# Side-chain swaps in a minibinder against a 4'-phosphopantetheinyl transferase

The target is a 4'-phosphopantetheinyl transferase family protein from Brevibacillus porteri.

Target sequence: MSHSHKLVAFAFSRDRLLGVDVEHLRHIPEMEQLMSYFHPVEREGILRLPSDEQQQAFFDCWTRKEAFVKATGEGLSRPLDSFFMEKQDGSFTVNGAGIRSGDWKIYGFTPGRGYAGAVAIRRERP

Starting binder: MINYNVAIIVKKEENGKKKSKSLRYTIKSDTELKKDNINDFIIAVQVDDEDLDEVFREVLRENLPDMKESAIEEIIEAFRKLEEALN

The predicted pose of the binder on its target:
Amino acid sequence: MSHSHKLVAFAFSRDRLLGVDVEHLRHIPEMEQLMSYFHPVEREGILRLPSDEQQQAFFDCWTRKEAFVKATGEGLSRPLDSFFMEKQDGSFTVNGAGIRSGDWKIYGFTPGRGYAGAVAIRRERP
Amino acid sequence: MINYNVAIIVKKEENGKKKSKSLRYTIKSDTELKKDNINDFIIAVQVDDEDLDEVFREVLRENLPDMKESAIEEIIEAFRKLEEALN
């Protein structure tokens, strides 16, 4: 019954803004309602998946979006439905108002058993 | 001196309760932390009911062989402060 898990995740970046988020994969009865806070592109993408893949996809999306808003310093002040992420060659780019195309790389990773994780890093400037 | 921005998050699950704390800070290094000229990297450690400090220290040494022990201790100290904030 009693069980203690500890997880630490960290990311390094030379001179770049960054953010990290991790979440324990779990069943959420209100997951579909929570997905209404995502951009429609992301929500529709998750809902098209087989039902047994939707939980993972939800937390993958959630951690990516949280890592990004942490990296910008905006947190909850940026609505999660005002931007969406698009997969590109093993990472994600961010699309939305006030976001220059290509300014950001978002990487998903598995920080440990039963976890989803993401790191957001501002791209190196020429 | 080279500055590295660090983002760290600690998650703890105990008796079904989940707690987390995160921190961002900068460490300084006389040398590059990775030899392959990769500027960004991610390290994650999960431990069940073990002393995470010892496991984390070993993981840092294995992944960042050129990092000074003082920088490793800085990271460990930041982790300990986050862990205490969760209690």

The structures and binding outcomes below are all computed, not measured.

## 1. E13->L

E13->L is expected to leave affinity about the same, so the starting binder remains the running best. This position in the binder's first strand pairs with target H5 through backbone hydrogen bonds. Leucine keeps that pairing but adds no side-chain contact.

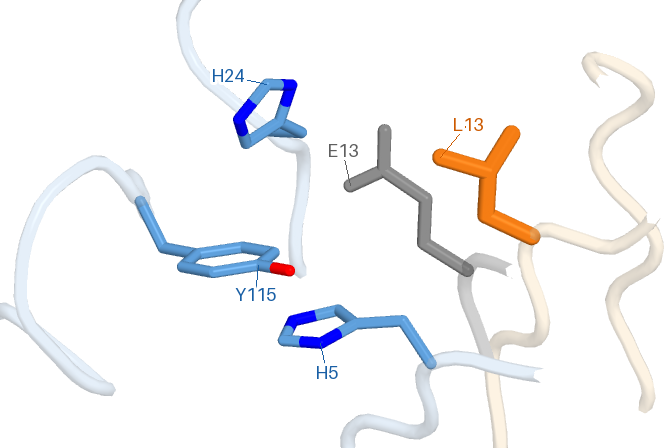
E13->L near target H5, H24 and Y115, with the old side chain gray, the new one orange and target residues blue. Dashes in these pictures mark polar contacts in a single prediction; only those that persist from model to model count as bonds in the text.

## 2. D40->F

D40->F is expected to enhance affinity and becomes the running best. The aspartate, in the binder's third strand, hydrogen-bonds to target S13, forms a salt bridge with R16 and touches I121. Phenylalanine gives up the polar bonds but lies against S13, Y107, V119 and I121. Covering this largely hydrophobic patch probably outweighs the lost charge pair.

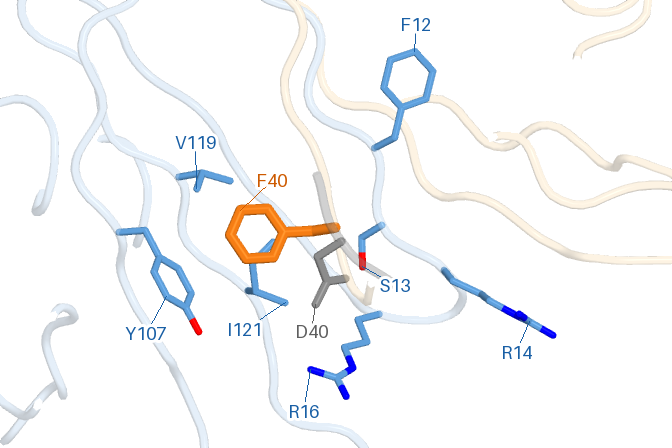
D40->F with target S13, R16, Y107, V119 and I121.

## 3. V6->L + F41->Y

Together, V6->L + F41->Y are expected to hurt, and neither is kept. Both binder strand positions still touch target F12, and leucine also reaches F10. However, binder I43 and I75 lose contact with F12. The larger side chains may disturb the packing around that ring, though either swap could be responsible.

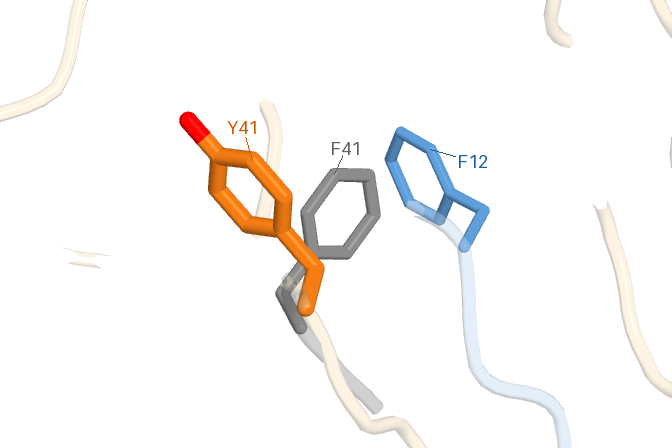
F41->Y beside target F12.

## 4. V45->Y

V45->Y is expected to reduce affinity, so valine stays. Tyrosine keeps the third strand's backbone pairing with target V8 and adds side-chain contact there. Next door, though, binder Q46 loses its hydrogen bond to the backbone of target R113. The ring may be too bulky for this spot.

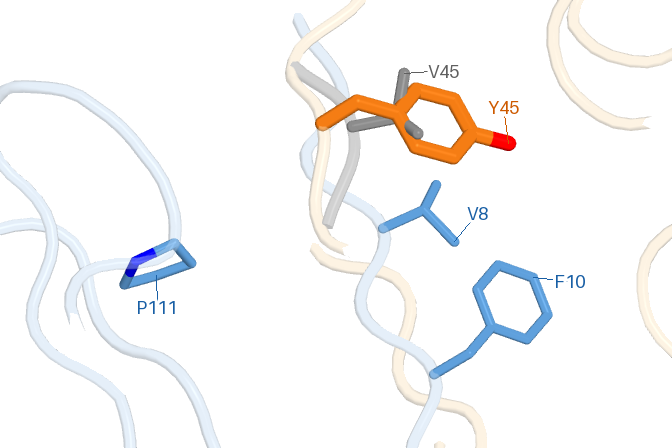
V45->Y with target V8, F10 and P111.

## 5. F40->L + I75->Y

The mutant F40->L + I75->Y is expected to bind more weakly and is dropped. Leucine still meets target Y107, V119 and I121, but not S13. In the binder's second helix, I75 rests against target F10 and F12, whereas tyrosine finds no lasting contact. Either loss could account for the result.

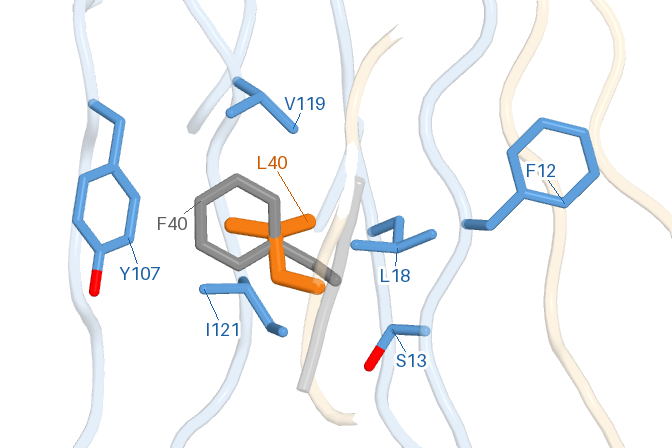
F40->L with target S13, Y107, V119 and I121.

## 6. D49->I

Little change in affinity is expected from D49->I, and it is not kept. The aspartate sits in a binder loop and only grazes target H3 and S4. Isoleucine makes no consistent contact, suggesting this edge position contributes little.

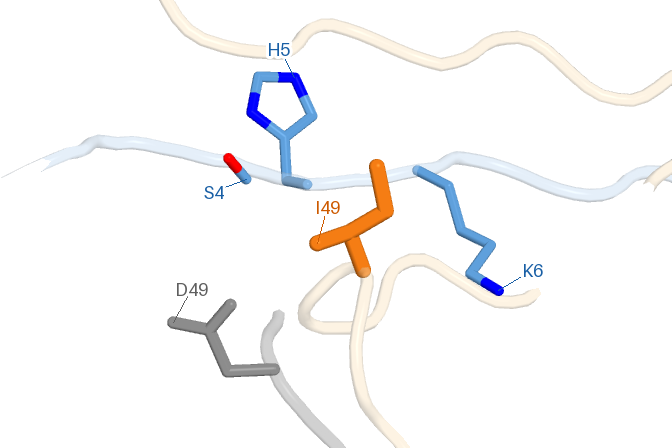
D49->I near target S4, H5 and K6, with the old binder overlaid on the new pose.

## 7. K11->L

K11->L is expected to help and joins F40 in the running best. The lysine, in the binder's first strand, touches target V22 and forms a salt bridge with E23. Leucine loses that bridge, keeps the backbone pairing with target L7, and nestles against V22 and Y115. Nonpolar contact seems to be worth more here than the charge.

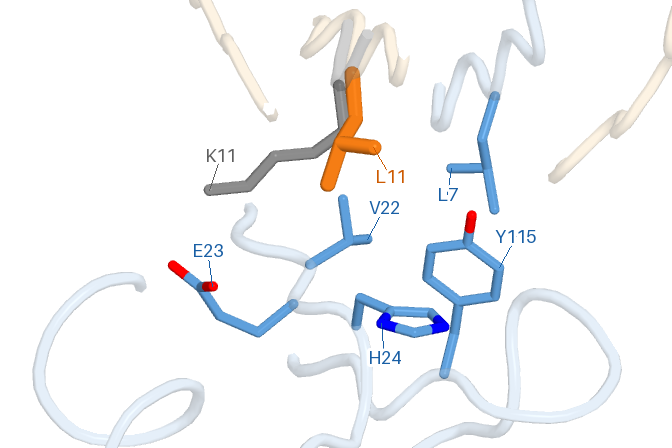
K11->L with target L7, V22, E23 and Y115.

## 8. E13->I + F56->M

Affinity is expected to rise with E13->I + F56->M, so both carry forward. Isoleucine keeps the pairing with target H5 and reaches H24, which neither glutamate nor leucine does. Its beta-branched shape also suits a strand. Methionine, in the binder's first helix, touches target V8 and F10 just as phenylalanine does. The H24 contact is a plausible explanation, but neither swap is tested alone.

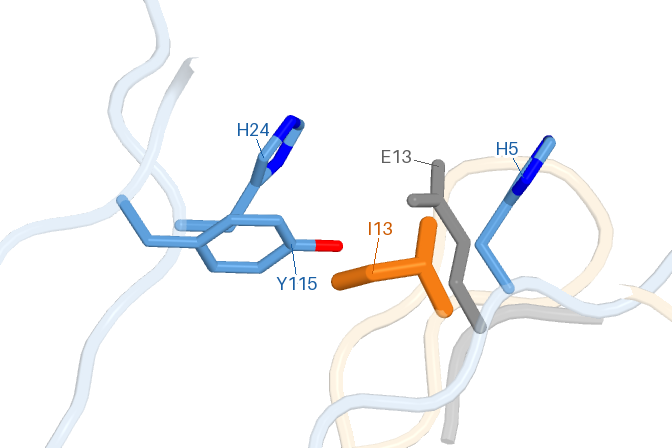
E13->I with target H5, H24 and Y115.

## 9. E32->P + F41->K

E32->P + F41->K is expected to make little difference, leaving the running best unchanged. Proline removes a binder loop's salt bridge to target R14. Lysine preserves both the backbone pairing and the side-chain contact with target F12, probably using its aliphatic stem. Unless the effects cancel, neither the bridge nor the binder's ring is essential.

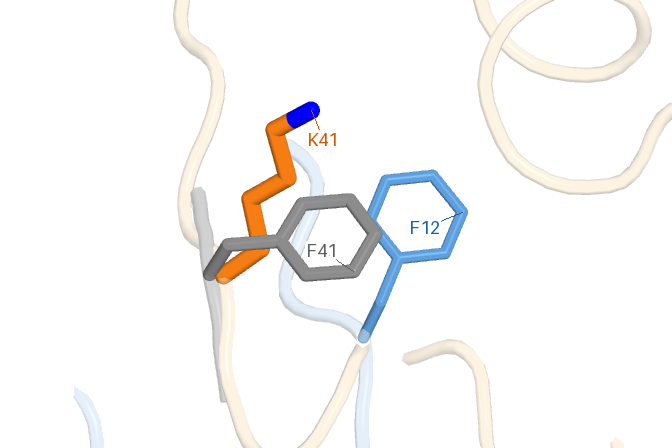
F41->K beside target F12.

## 10. I9->T

I9->T is expected to hurt and is discarded. From the binder's first strand, isoleucine contacts target A9, V20, D21 and V22. Threonine retains the backbone pairing with A9 and hydrogen-bonds to K70 and the V20 backbone, but its packing shrinks to V20. Binder R24 also loses hydrogen bonds to the backbones of target L18 and K70. The new polar bonds apparently cannot make up for these losses.

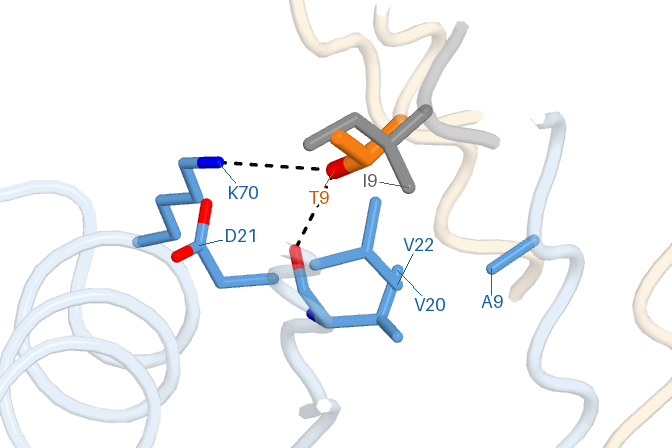
I9->T with target A9, V20, D21, V22 and K70.

## 11. K12->Q

Reduced affinity is expected for K12->Q, so lysine stays. This first-strand side chain lies along target S4 and K6, while the shorter glutamine reaches only K6. Binder R24 also loses its hydrogen bond to the backbone of target K70. Lysine's length may matter, although these small changes are only a partial explanation.

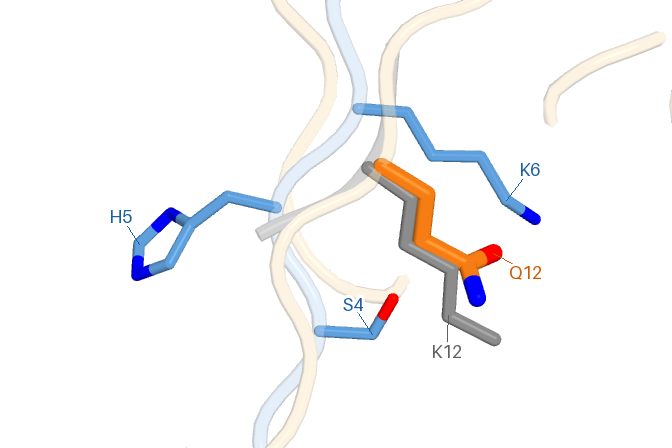
K12->Q with target S4, H5 and K6.

## 12. L11->Y + L64->D

L11->Y + L64->D is expected to reduce affinity sharply, and both swaps are dropped. Tyrosine keeps leucine's contacts and adds hydrogen bonds to target E23, R26 and the H24 backbone. Aspartate, in a binder loop, loses L64's contact with target F12. Putting a charge into that hydrophobic cluster is the likelier culprit, but the tyrosine cannot be ruled out.

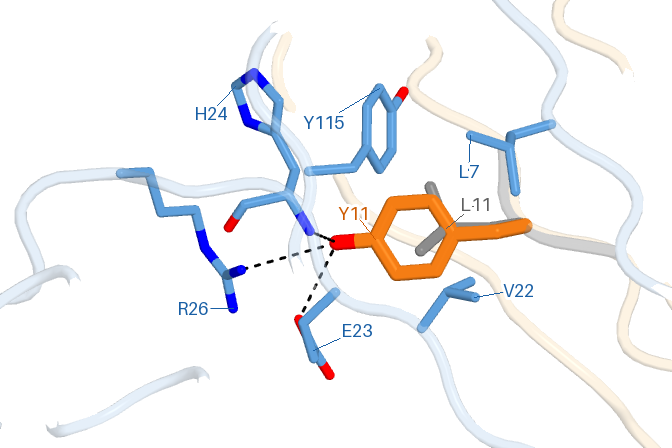
L11->Y with target V22, E23, H24, R26 and Y115.

## 13. L11->V + E83->K

With L11->V + E83->K, affinity is expected to hold roughly steady, and the running best stands. Valine no longer touches target E23 but still meets V22 and Y115, consistent with those being the useful contacts. Lysine removes the second helix's salt bridge to target K6, with no evident net cost for the pair.

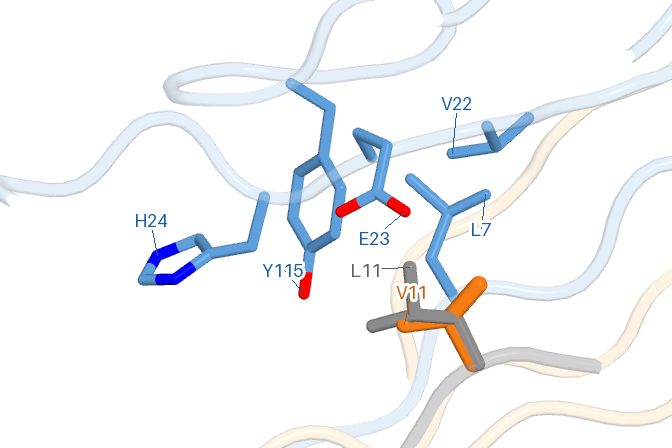
L11->V with target L7, V22, E23 and Y115.

## 14. V6->I

V6->I is expected to hurt, so it is set aside. Both side chains touch target F12, but with isoleucine, binder I75 loses contact with F10 and F12. Mutant 3, with leucine here, also separates I75 from F12, suggesting there is little room beyond valine.

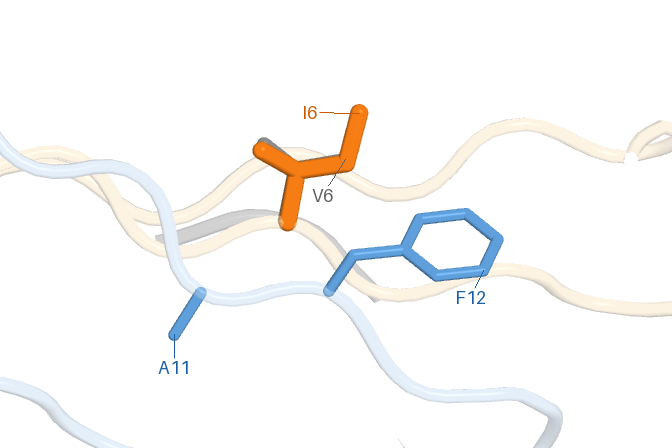
V6->I with target A11 and F12.

## 15. Y4->F + F40->Y

The pair Y4->F + F40->Y is expected to weaken binding and is not kept. Binder position 4 still rests against target R14, and position 40 against S13, Y107, V119 and I121. These unchanged contacts do not explain the result. A hydroxyl may be unwelcome in the hydrophobic patch, or the one removed from Y4 may matter.

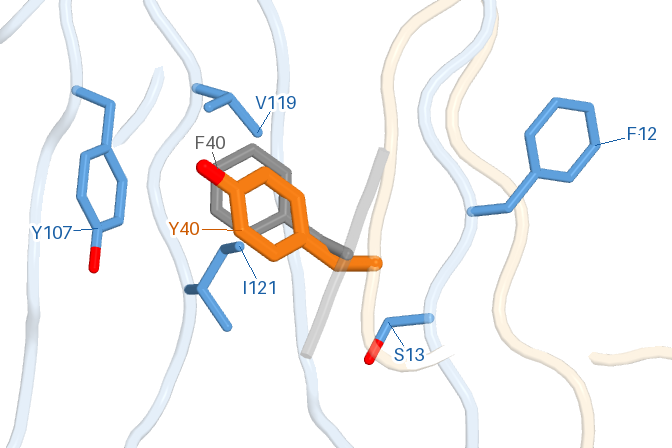
F40->Y with target S13, Y107, V119 and I121.

## 16. V47->L + M56->I

V47->L + M56->I is expected to enhance affinity, and both swaps enter the running best. Leucine keeps the third strand's backbone pairing with target K6. Isoleucine touches target F10 but gives up methionine's contact with V8, which binder V45 now meets. The pair may let this region settle more snugly, but their contributions cannot be separated.

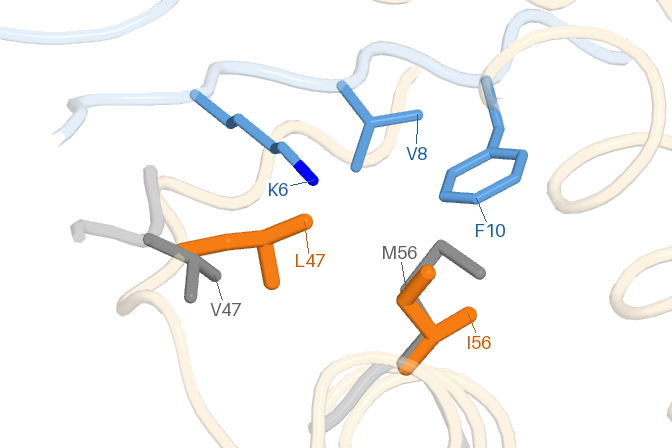
V47->L + M56->I with target K6, V8 and F10.

## The overall best and what the target wants

Mutant 16 is the overall best, carrying K11->L + E13->I + D40->F + V47->L + F56->I relative to the start. It is expected to bind much more strongly than the starting binder, and its interface is predicted with confidence.

Final binder: MINYNVAIIVLKIENGKKKSKSLRYTIKSDTELKKDNINFFIIAVQLDDEDLDEVIREVLRENLPDMKESAIEEIIEAFRKLEEALN

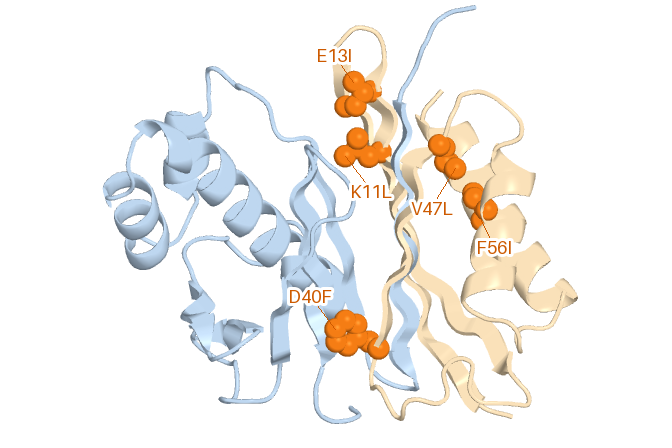
The final complex, with the target pale blue, the binder pale orange and side chains changed from the start as orange spheres.

The predictions favor a binder whose first and third strands pair along either side of the target strand around H5 to S13, with well-fitted hydrophobic side chains beside that pairing. Binder position 40 does best with phenylalanine against target Y107, V119 and I121. Position 9 prefers isoleucine to threonine against target V20 and V22. Position 11 suits leucine, or possibly valine, against target V22 and Y115.

Around target V8, F10 and F12, the predictions favor keeping binder V6, V45, L64 and I75 nonpolar and no larger, though the evidence for the last two comes from paired swaps. Binder I13, L47 and I56 are also favored in the combinations tried, and K12 is preferred to glutamine.

The salt bridges from binder positions 11, 32, 40 and 83 appear dispensable, and position 49 seems tolerant. The main things to avoid are crowding the hydrophobic clusters, putting charge into them, and trading their packing for extra hydrogen bonds.